An arginine flanked by aromatic side chains stands out on the β-strand surface of this target, an excinuclease from Bacillales (the sequence may cover just one domain). The binder is a 118-residue nanobody.

Target sequence: MNTRYKITRLNEQEEPMLTLEDLQQFFSTQSDFTYEDAFVSRNQEGVEMRIKGDFFMWHVDQVKVPFRFFDGELYVAISHPVIEEKMKEIAAALDAVYVEG

Starting nanobody: ELQLVESGGGLVQAGGSLTVSCAASGRTSSIIVEGWSRQAPGKERELVAVIMFGGIIEYADTVKGRFTISRDNAKNTLYLQMNSLKPEDTAMYYCAAVDQLSNFRFYWGQGTQVTVSG

This is the structural model for those sequences.
């Protein structure tokens, strides 16, 4: 299993406070991200799999790394150190914390 | 290389239950999406259940409340428990996974047939 992280901003009741609207506004200023309403993957034969959701796709080299907003938190999987560094950068810019799990 | 093997399909009467399984082997540590798709004769494949990031679970509306996806991490095995089966659930069921280290390519197995009669 890869390591999963979530970026979160908690209130005094430890409830997640990120909103899609806040994230859309934030990521609109980040030129290396695009918003997508689905994660799309393809196999070798070009067959497509789609997962609907709120995805902020980080464009790095020739790949798109999904950061998914779900239920007040922003999720990303860390399979490479460059993704971990980006996750920490985004958390700091959002004035948020990151939590493994 | 990630390999997926489905099992547990069969013939079941309407209203019955069945669990299908997917054993994963090879490079499983970088899987970020895993789930089940199905394809009925003459129809396009339909994603029926998915786990993303190991914790975000979603179902197609056509199966919500009847199907349950789960994972046994120790066995690297994904399950789909299907209850209250209907003839329209008849399909080939494919396990699918997305590997982050393979440039987010998805993989699937050869499938397991589920046939619901009656």
């Amino acid at each position: 299993m890869n390591t999963r992280y979530k970026i979160t901003r908690l209130n005094e009741q430890e409830e997640p406070m990120l909103t899609l609207e806040d994230l859309q506004q934030f990521f609109s200023t980040q030129s290396d991200f695009t918003y997508e309403d689905a994660f799309v993957s393809r196999n070798q034969e070009g067959v497509e799999m789609r997962i609907k959701g709120d995805f902020f796709m980080w464009h790095v080299d020739q790949v798109k790394v999904p950061f998914r907003f779900f239920d007040g938190e922003l999720y990303v999987a860390i399979s490479h150190p460059v993704i971990e560094e980006k996750m920490k950068e985004i958390a700091a810019a959002l004035d948020a914390v990151y939590v493994e799990g | 290389e990630l390999q997926l093997v489905e099992s547990g399909g069969g013939l079941v009467q309407a209203g019955g239950s069945l669990t299908v399984s997917c054993a994963a082997s090879g490079r499983t540590s970088s899987i970020i999406v895993e789930g089940w798709s199905r394809q009925a004769p003459g129809k396009e494949r339909e994603l029926v259940a998915v786990i993303m990031f190991g914790g975000i679970i979603e179902y197609a509306d056509t199966v919500k409340g009847r199907f349950t996806i789960s994972r046994d991490n120790a066995k690297n095995t994904l399950y789909l428990q299907m209850n209250s089966l209907k003839p329209e659930d008849t399909a080939m069921y494919y396990c699918a996974a997305v590997d982050q280290l393979s440039n987010f390519r998805f993989y699937w197995g050869q499938g397991t047939q589920v046939t619901v009669s009656g």

That arginine is target R68, with each chain numbered sequentially rather than by an antibody scheme. The binder's CDR2 sits against it, CDR1 reaches the target's N-terminus, and CDR3 runs along target S41 to N43. Every verdict on binding here rests on the evaluation of predicted structures, so structures and outcomes alike are computed, not measured. All changes are in the binder, and each variant is compared with the parent sequence, the best design at that point.

## Position 98

V98→Q is computed to be strongly unfavorable. Glutamine keeps valine's contact with target F39 and adds a hydrogen bond to target S41, but binder F104 and F106 lose their backbone bonds to that serine. The longer side chain probably disturbs how CDR3 lies against the strand.

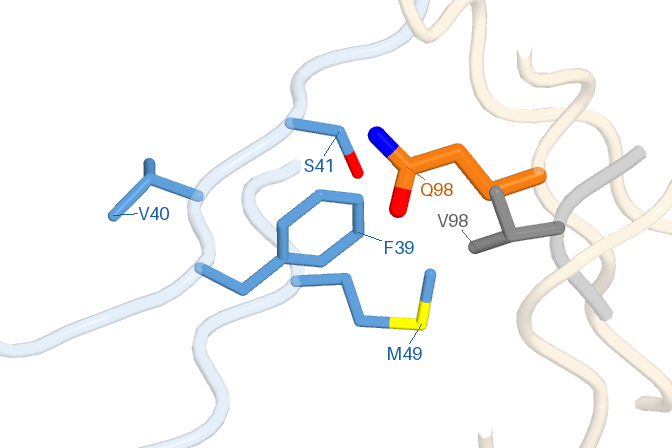
V98→Q, with the old side chain gray, the new one orange, and target F39, V40, S41 and M49 blue. Each close-up shows one of several predicted models, with close polar atoms joined by dashes; the description keeps to bonds found in a majority of the models.

## Position 58

For E58→K, the computed effect is strongly unfavorable. The salt bridge to target R68 gives way to a hydrogen bond with the backbone of target K52. Placing a positive charge near the arginine, in place of a group that bonds to it, is the likely cost.

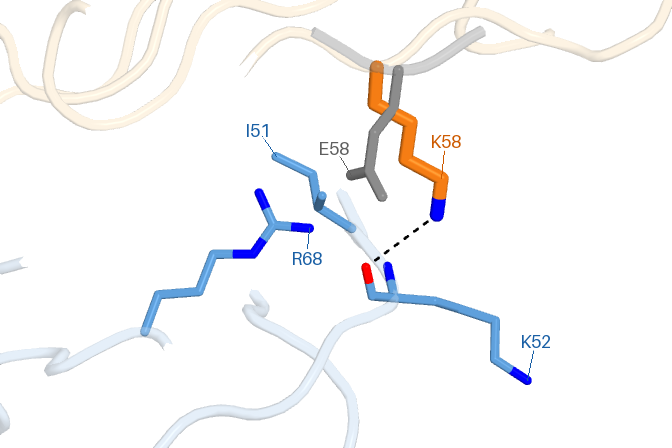
E58→K beside target I51, K52 and R68.

## Positions 30, 53 and 106

Together, S30→G, F53→M and F106→I are computed to be strongly unfavorable. Binder F53 lies against target R4, P66, R68, Y75, V76 and A77, whereas methionine reaches only target F55 and P66. Isoleucine loses target V47 and the backbone pairing with target R42, while position 30 stays peripheral. Either ring's removal could be responsible.

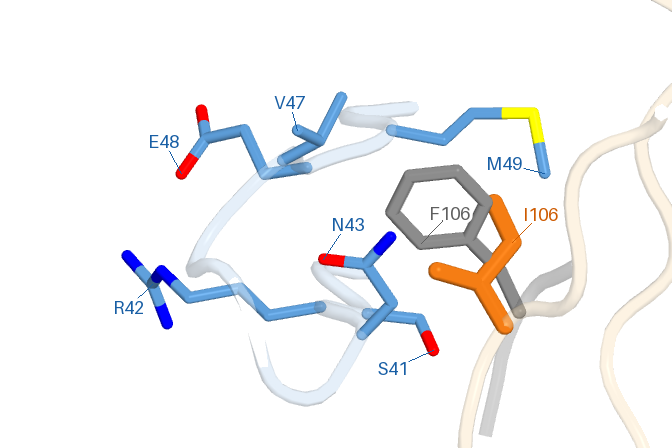
F106→I among target S41, R42, N43, V47 and M49.

## Positions 53 and 101

The variant with F53→I and L101→P is computed to be unfavorable. Isoleucine picks up target F39 and F55 but gives up R4, R68 and A77. Proline loses leucine's contact with target S79 and may also constrain CDR3. The two effects cannot be separated.

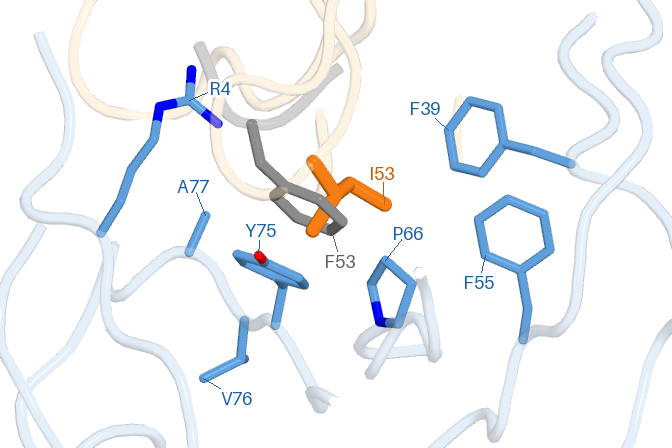
F53→I with target R4, F39, F55, P66 and Y75 to A77.

## Positions 33, 58 and 106

Combining V33→P, E58→L and F106→S is computed to be strongly unfavorable. In the parent sequence, these positions engage target I51, R68 and the S41 region, respectively. The variant cannot be placed reliably on the target, so its contacts offer no explanation.

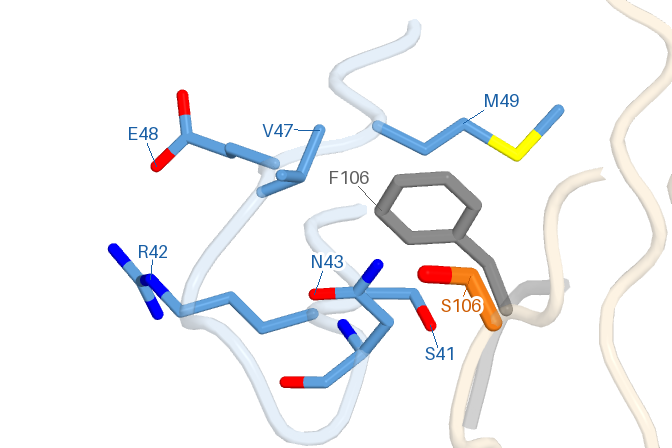
F106→S and target S41 to N43, V47 and M49.

## Positions 30 and 56

S30→Q with I56→Y gives a strongly unfavorable computed result. Glutamine only grazes the target, as serine does. Tyrosine retains isoleucine's contacts with target R68 and F70 but loses Y75, suggesting that a large ring fits this spot less well than a compact, branched side chain.

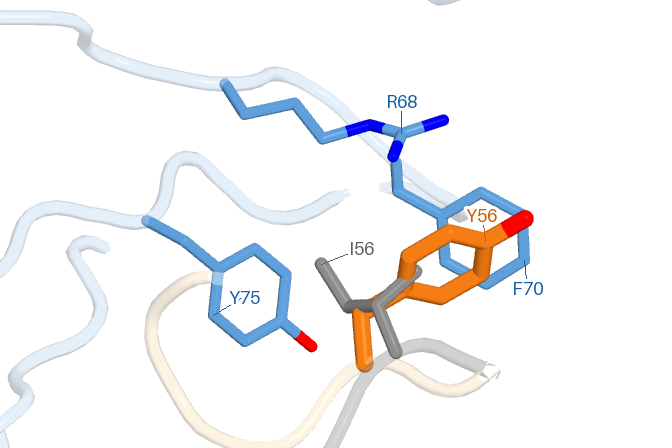
I56→Y against target R68, F70 and Y75.

## Positions 29 and 98

The pair S29→L and V98→K is computed to be unfavorable. Leucine preserves serine's contacts with target M1 and N2. Lysine reaches target S41, while binder F104 loses its backbone bond there and its contacts with target F39 and V65. The resemblance to V98→Q suggests that long polar side chains at 98 crowd the loop.

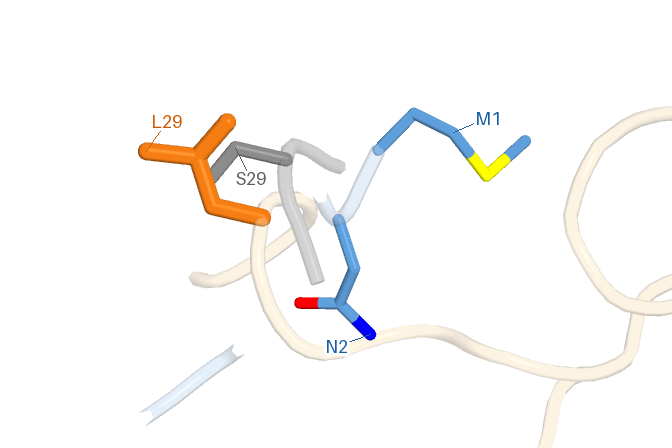
S29→L next to target M1 and N2.

## Position 103

On its own, N103→I is computed to be unfavorable. Asparagine only brushes target Q62 and V63, and isoleucine brushes V63 alone. Such marginal contacts do not explain the result.

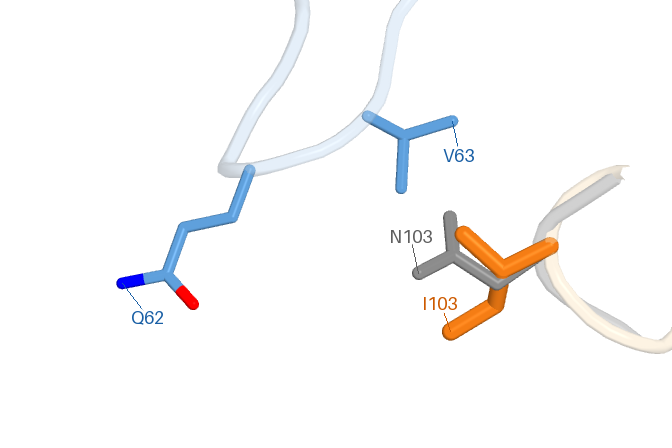
N103→I near target Q62 and V63.

## Positions 31 and 56

I31→V and I56→E are jointly computed to be unfavorable. Valine gains a backbone hydrogen bond to target N2. Glutamate forms a salt bridge with target R68 and keeps F70 but, like tyrosine before it, loses target Y75. A charge pair may not make up for isoleucine's nonpolar fit.

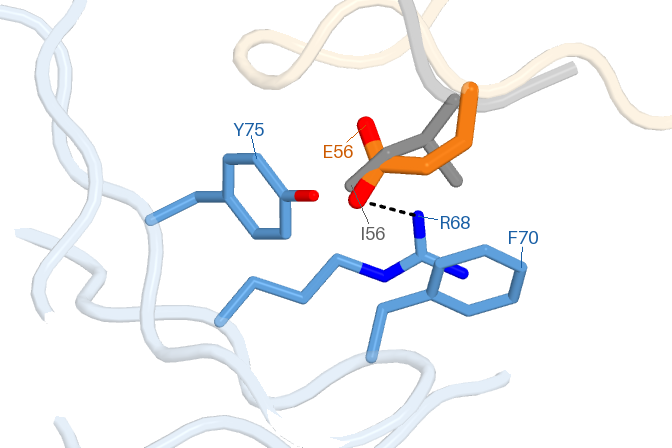
I56→E with target R68, F70 and Y75.

## Positions 30 and 33

The computed outcome of S30→K plus V33→I is unfavorable. Lysine now rests on target S79, and isoleucine touches target F39 as well as I51. Meanwhile, binder M52 loses target F39 and binder S29 loses target M1, so the new contacts may simply displace existing ones.

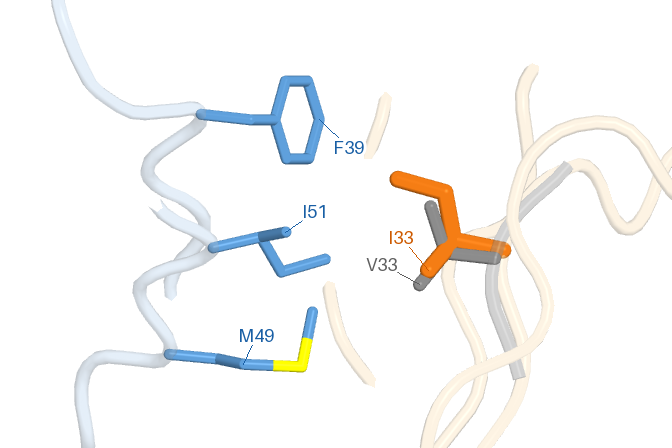
V33→I beside target F39, M49 and I51.

## Position 106

F106→N is computed to be favorable. Asparagine gives up the ring's packing against target V47 and M49 and the backbone pairing with target R42, but it hydrogen-bonds to the backbones of target S41 and V47. Binder V98 and W108 take over contact with target M49. A small amide appears to suit these available backbone groups while its neighbors cover the nonpolar surface. N106 enters the parent sequence.

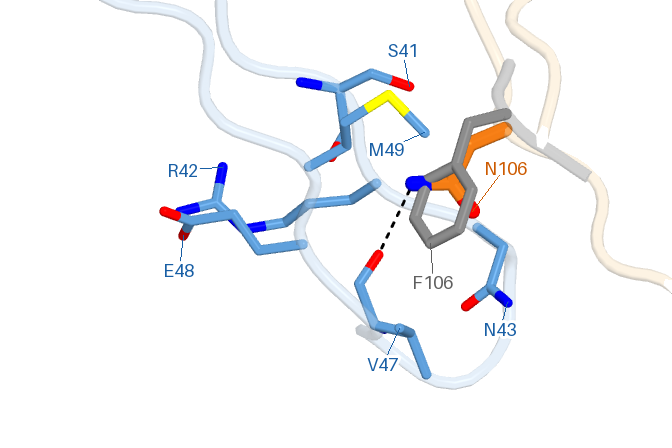
F106→N among target S41, R42, N43, V47 and M49.

## Positions 31, 33 and 103

A variant carrying I31→H, V33→G and N103→V is computed to be unfavorable. Histidine keeps the backbone bond to target N2 seen in the current parent sequence. Glycine loses valine's contacts with target F39 and I51, and position 103 loses its light touch on the target. The missing side chain at 33 is a plausible cause, though it is not isolated.

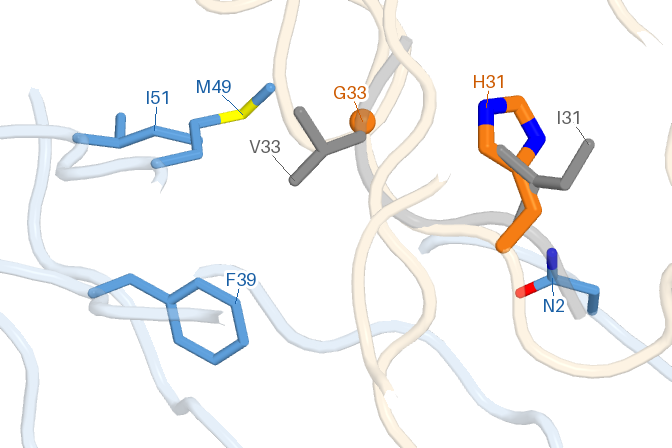
V33→G and I31→H with target N2, F39, M49 and I51.

## Position 106 again

N106→H is computed to be unfavorable. Histidine still bonds to target S41 and restores contact with target M49 and pairing with target R42. However, it lacks asparagine's bonds to the backbones of target S41 and V47, which suggests that the amide's precise geometry matters more than polarity alone.

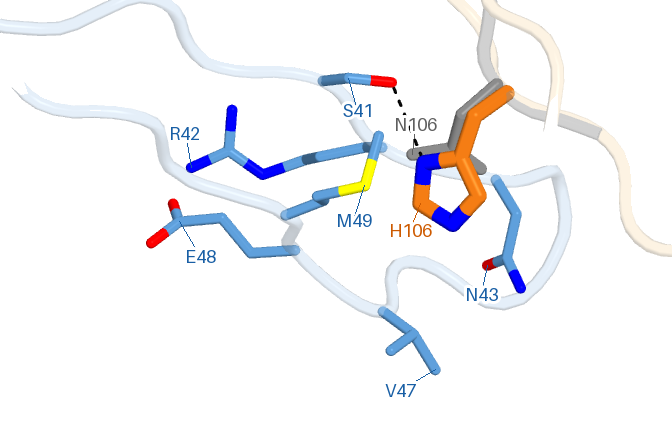
N106→H alongside target S41 to N43, V47 and M49.

## Positions 52 and 58

Introducing M52→Y and E58→Y is computed to be strongly unfavorable. Methionine lies against target F39, F55 and P66, while its replacement meets target I51 and R68 instead. Tyrosine at 58 loses the salt bridge and finds no stable partner. A nonpolar anchor and a polar one thus seem to go together.

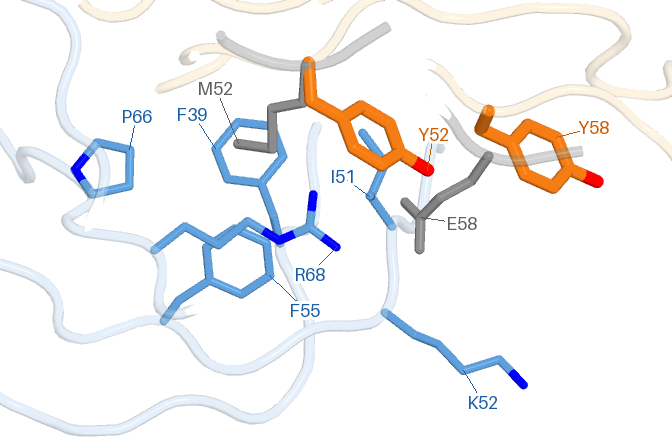
M52→Y and E58→Y with target F39, I51, F55, P66 and R68.

## Positions 29, 53 and 101

With S29→E, F53→T and L101→G, the computed effect is strongly unfavorable. Position 29 keeps its backbone pairing with target N2. Threonine holds target Y75 to A77 but loses R4, P66 and R68, and glycine loses target S79. Threonine is probably too small to stand in for the ring, though the other changes may contribute.

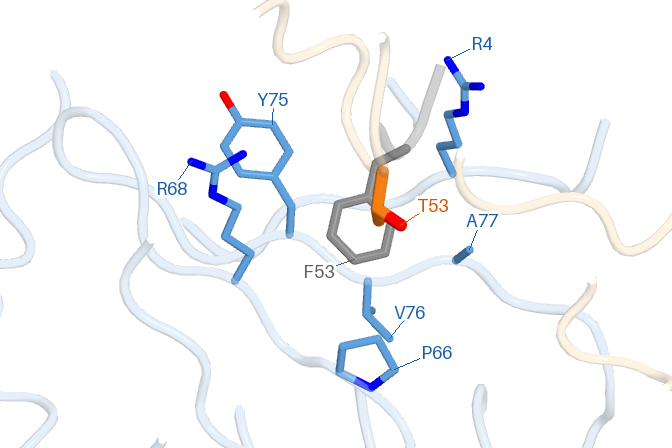
F53→T amid target R4, P66, R68 and Y75 to A77.

## Positions 100 and 104

Q100→L together with F104→N is computed to be favorable. Leucine exchanges glutamine's hydrogen bond to target S79 for nonpolar contact with target V63 and V65. Asparagine gives up the ring's packing along target K64 to P66, keeps the interactions with target F39 and S41, and bonds to the backbone of target K64. The changes may be complementary, with leucine covering surface that the ring vacates. Both are carried forward.

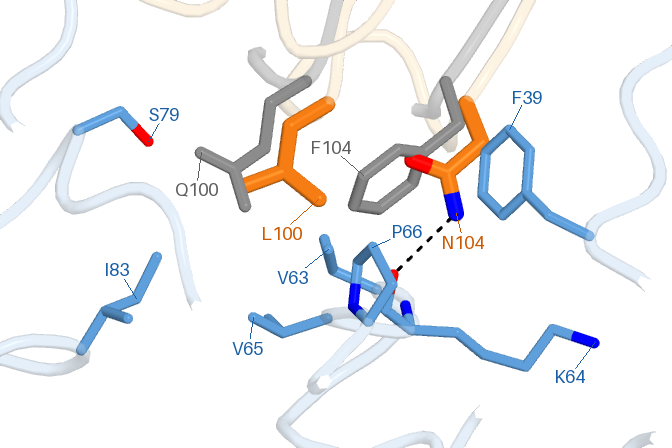
F104→N and Q100→L with target F39, V63 to P66 and S79.

## Positions 29, 58 and 101

As a set, S29→Y, E58→Q and L101→D are computed to be favorable. Where serine now only skims the surface, tyrosine lies against target M1, N2 and S79, and its backbone bonds to N2. Glutamine replaces the salt bridge with hydrogen bonds to target R68 and the backbone of target K52. Aspartate bonds to target S79, which leucine no longer reaches. No single change can take the credit, and all three join the parent sequence.

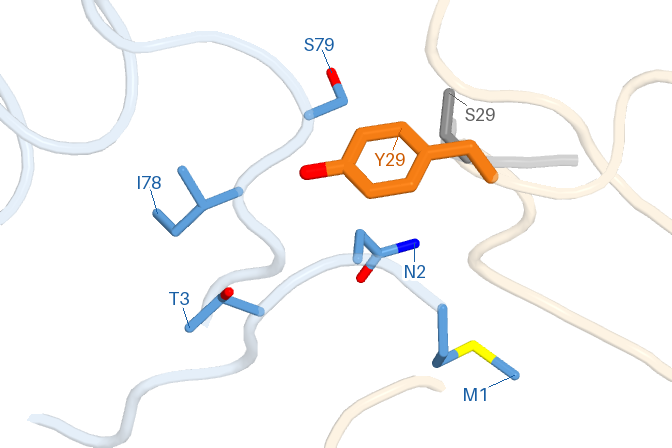
S29→Y beside target M1, N2, T3, I78 and S79.

## Positions 50 and 53

V50→Y combined with F53→E is computed to be strongly unfavorable. Tyrosine touches target I51 just as valine does, but binder V33 loses that contact and binder Q58 loses its bond to target K52, possibly through crowding. Glutamate loses target R4 and R68 despite their opposite charge, and probably pays to sit against nonpolar target P66, V76 and A77.

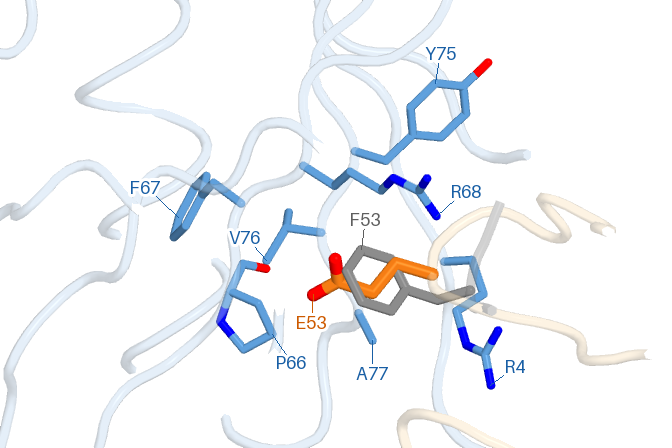
F53→E among target R4, P66, R68 and Y75 to A77.

## Positions 29 and 105

For Y29→I with R105→N, the computed result is unfavorable. Isoleucine keeps only target M1, losing target S79 and the backbone bonds to target N2. Asparagine retains target N43 but not Q44. Both shorter side chains cover less of the target, and either could account for the decline.

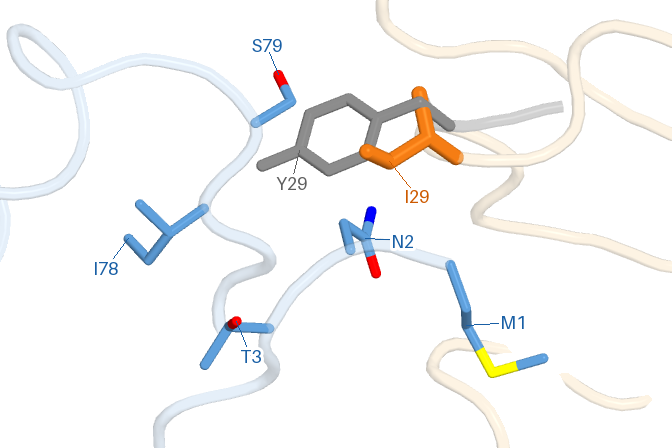
Y29→I near target M1, N2, T3, I78 and S79.

## The resulting design

The best design carries S29→Y, E58→Q, Q100→L, L101→D, F104→N and F106→N. It is computed to be far more favorable than the start, and its interface is predicted with confidence.

Final nanobody: ELQLVESGGGLVQAGGSLTVSCAASGRTYSIIVEGWSRQAPGKERELVAVIMFGGIIQYADTVKGRFTISRDNAKNTLYLQMNSLKPEDTAMYYCAAVDLDSNNRNYWGQGTQVTVSG

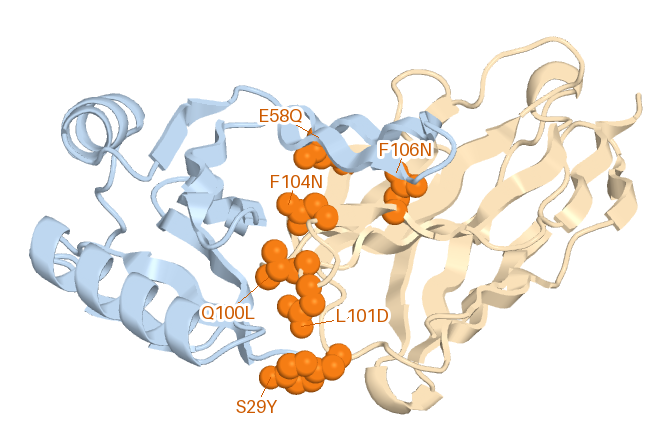
The whole final complex, with the target pale blue, the binder pale orange, and side chains that differ from the start as orange spheres.

The predictions favor a nonpolar CDR2 core: binder F53 spanning target R4, P66, R68 and Y75 to A77, binder M52 on target F39 and F55, and binder I56 on target F70 and Y75. Every variant replacing one of these fares worse, though always alongside other changes. Binder position 58 appears to need a hydrogen-bond acceptor for target R68, and a neutral glutamine can serve.

In CDR3, the predictions favor small amides that bond to the target's backbone, most clearly at 106, and also at 104 when paired with leucine at 100. Asparagine is worth keeping at 103, as are compact valines at 98 and at 33 in CDR1. At the rim, binder Y29 and D101, favored as a set with Q58, engage the target's N-terminus and S79.

The changes to avoid, by these predictions, are long polar side chains at 98, a positive charge at 58, loss of the ring at 53, and bulk or charge at 56. An added contact seems to be worth little here when it displaces a neighbor's packing or backbone hydrogen bonds.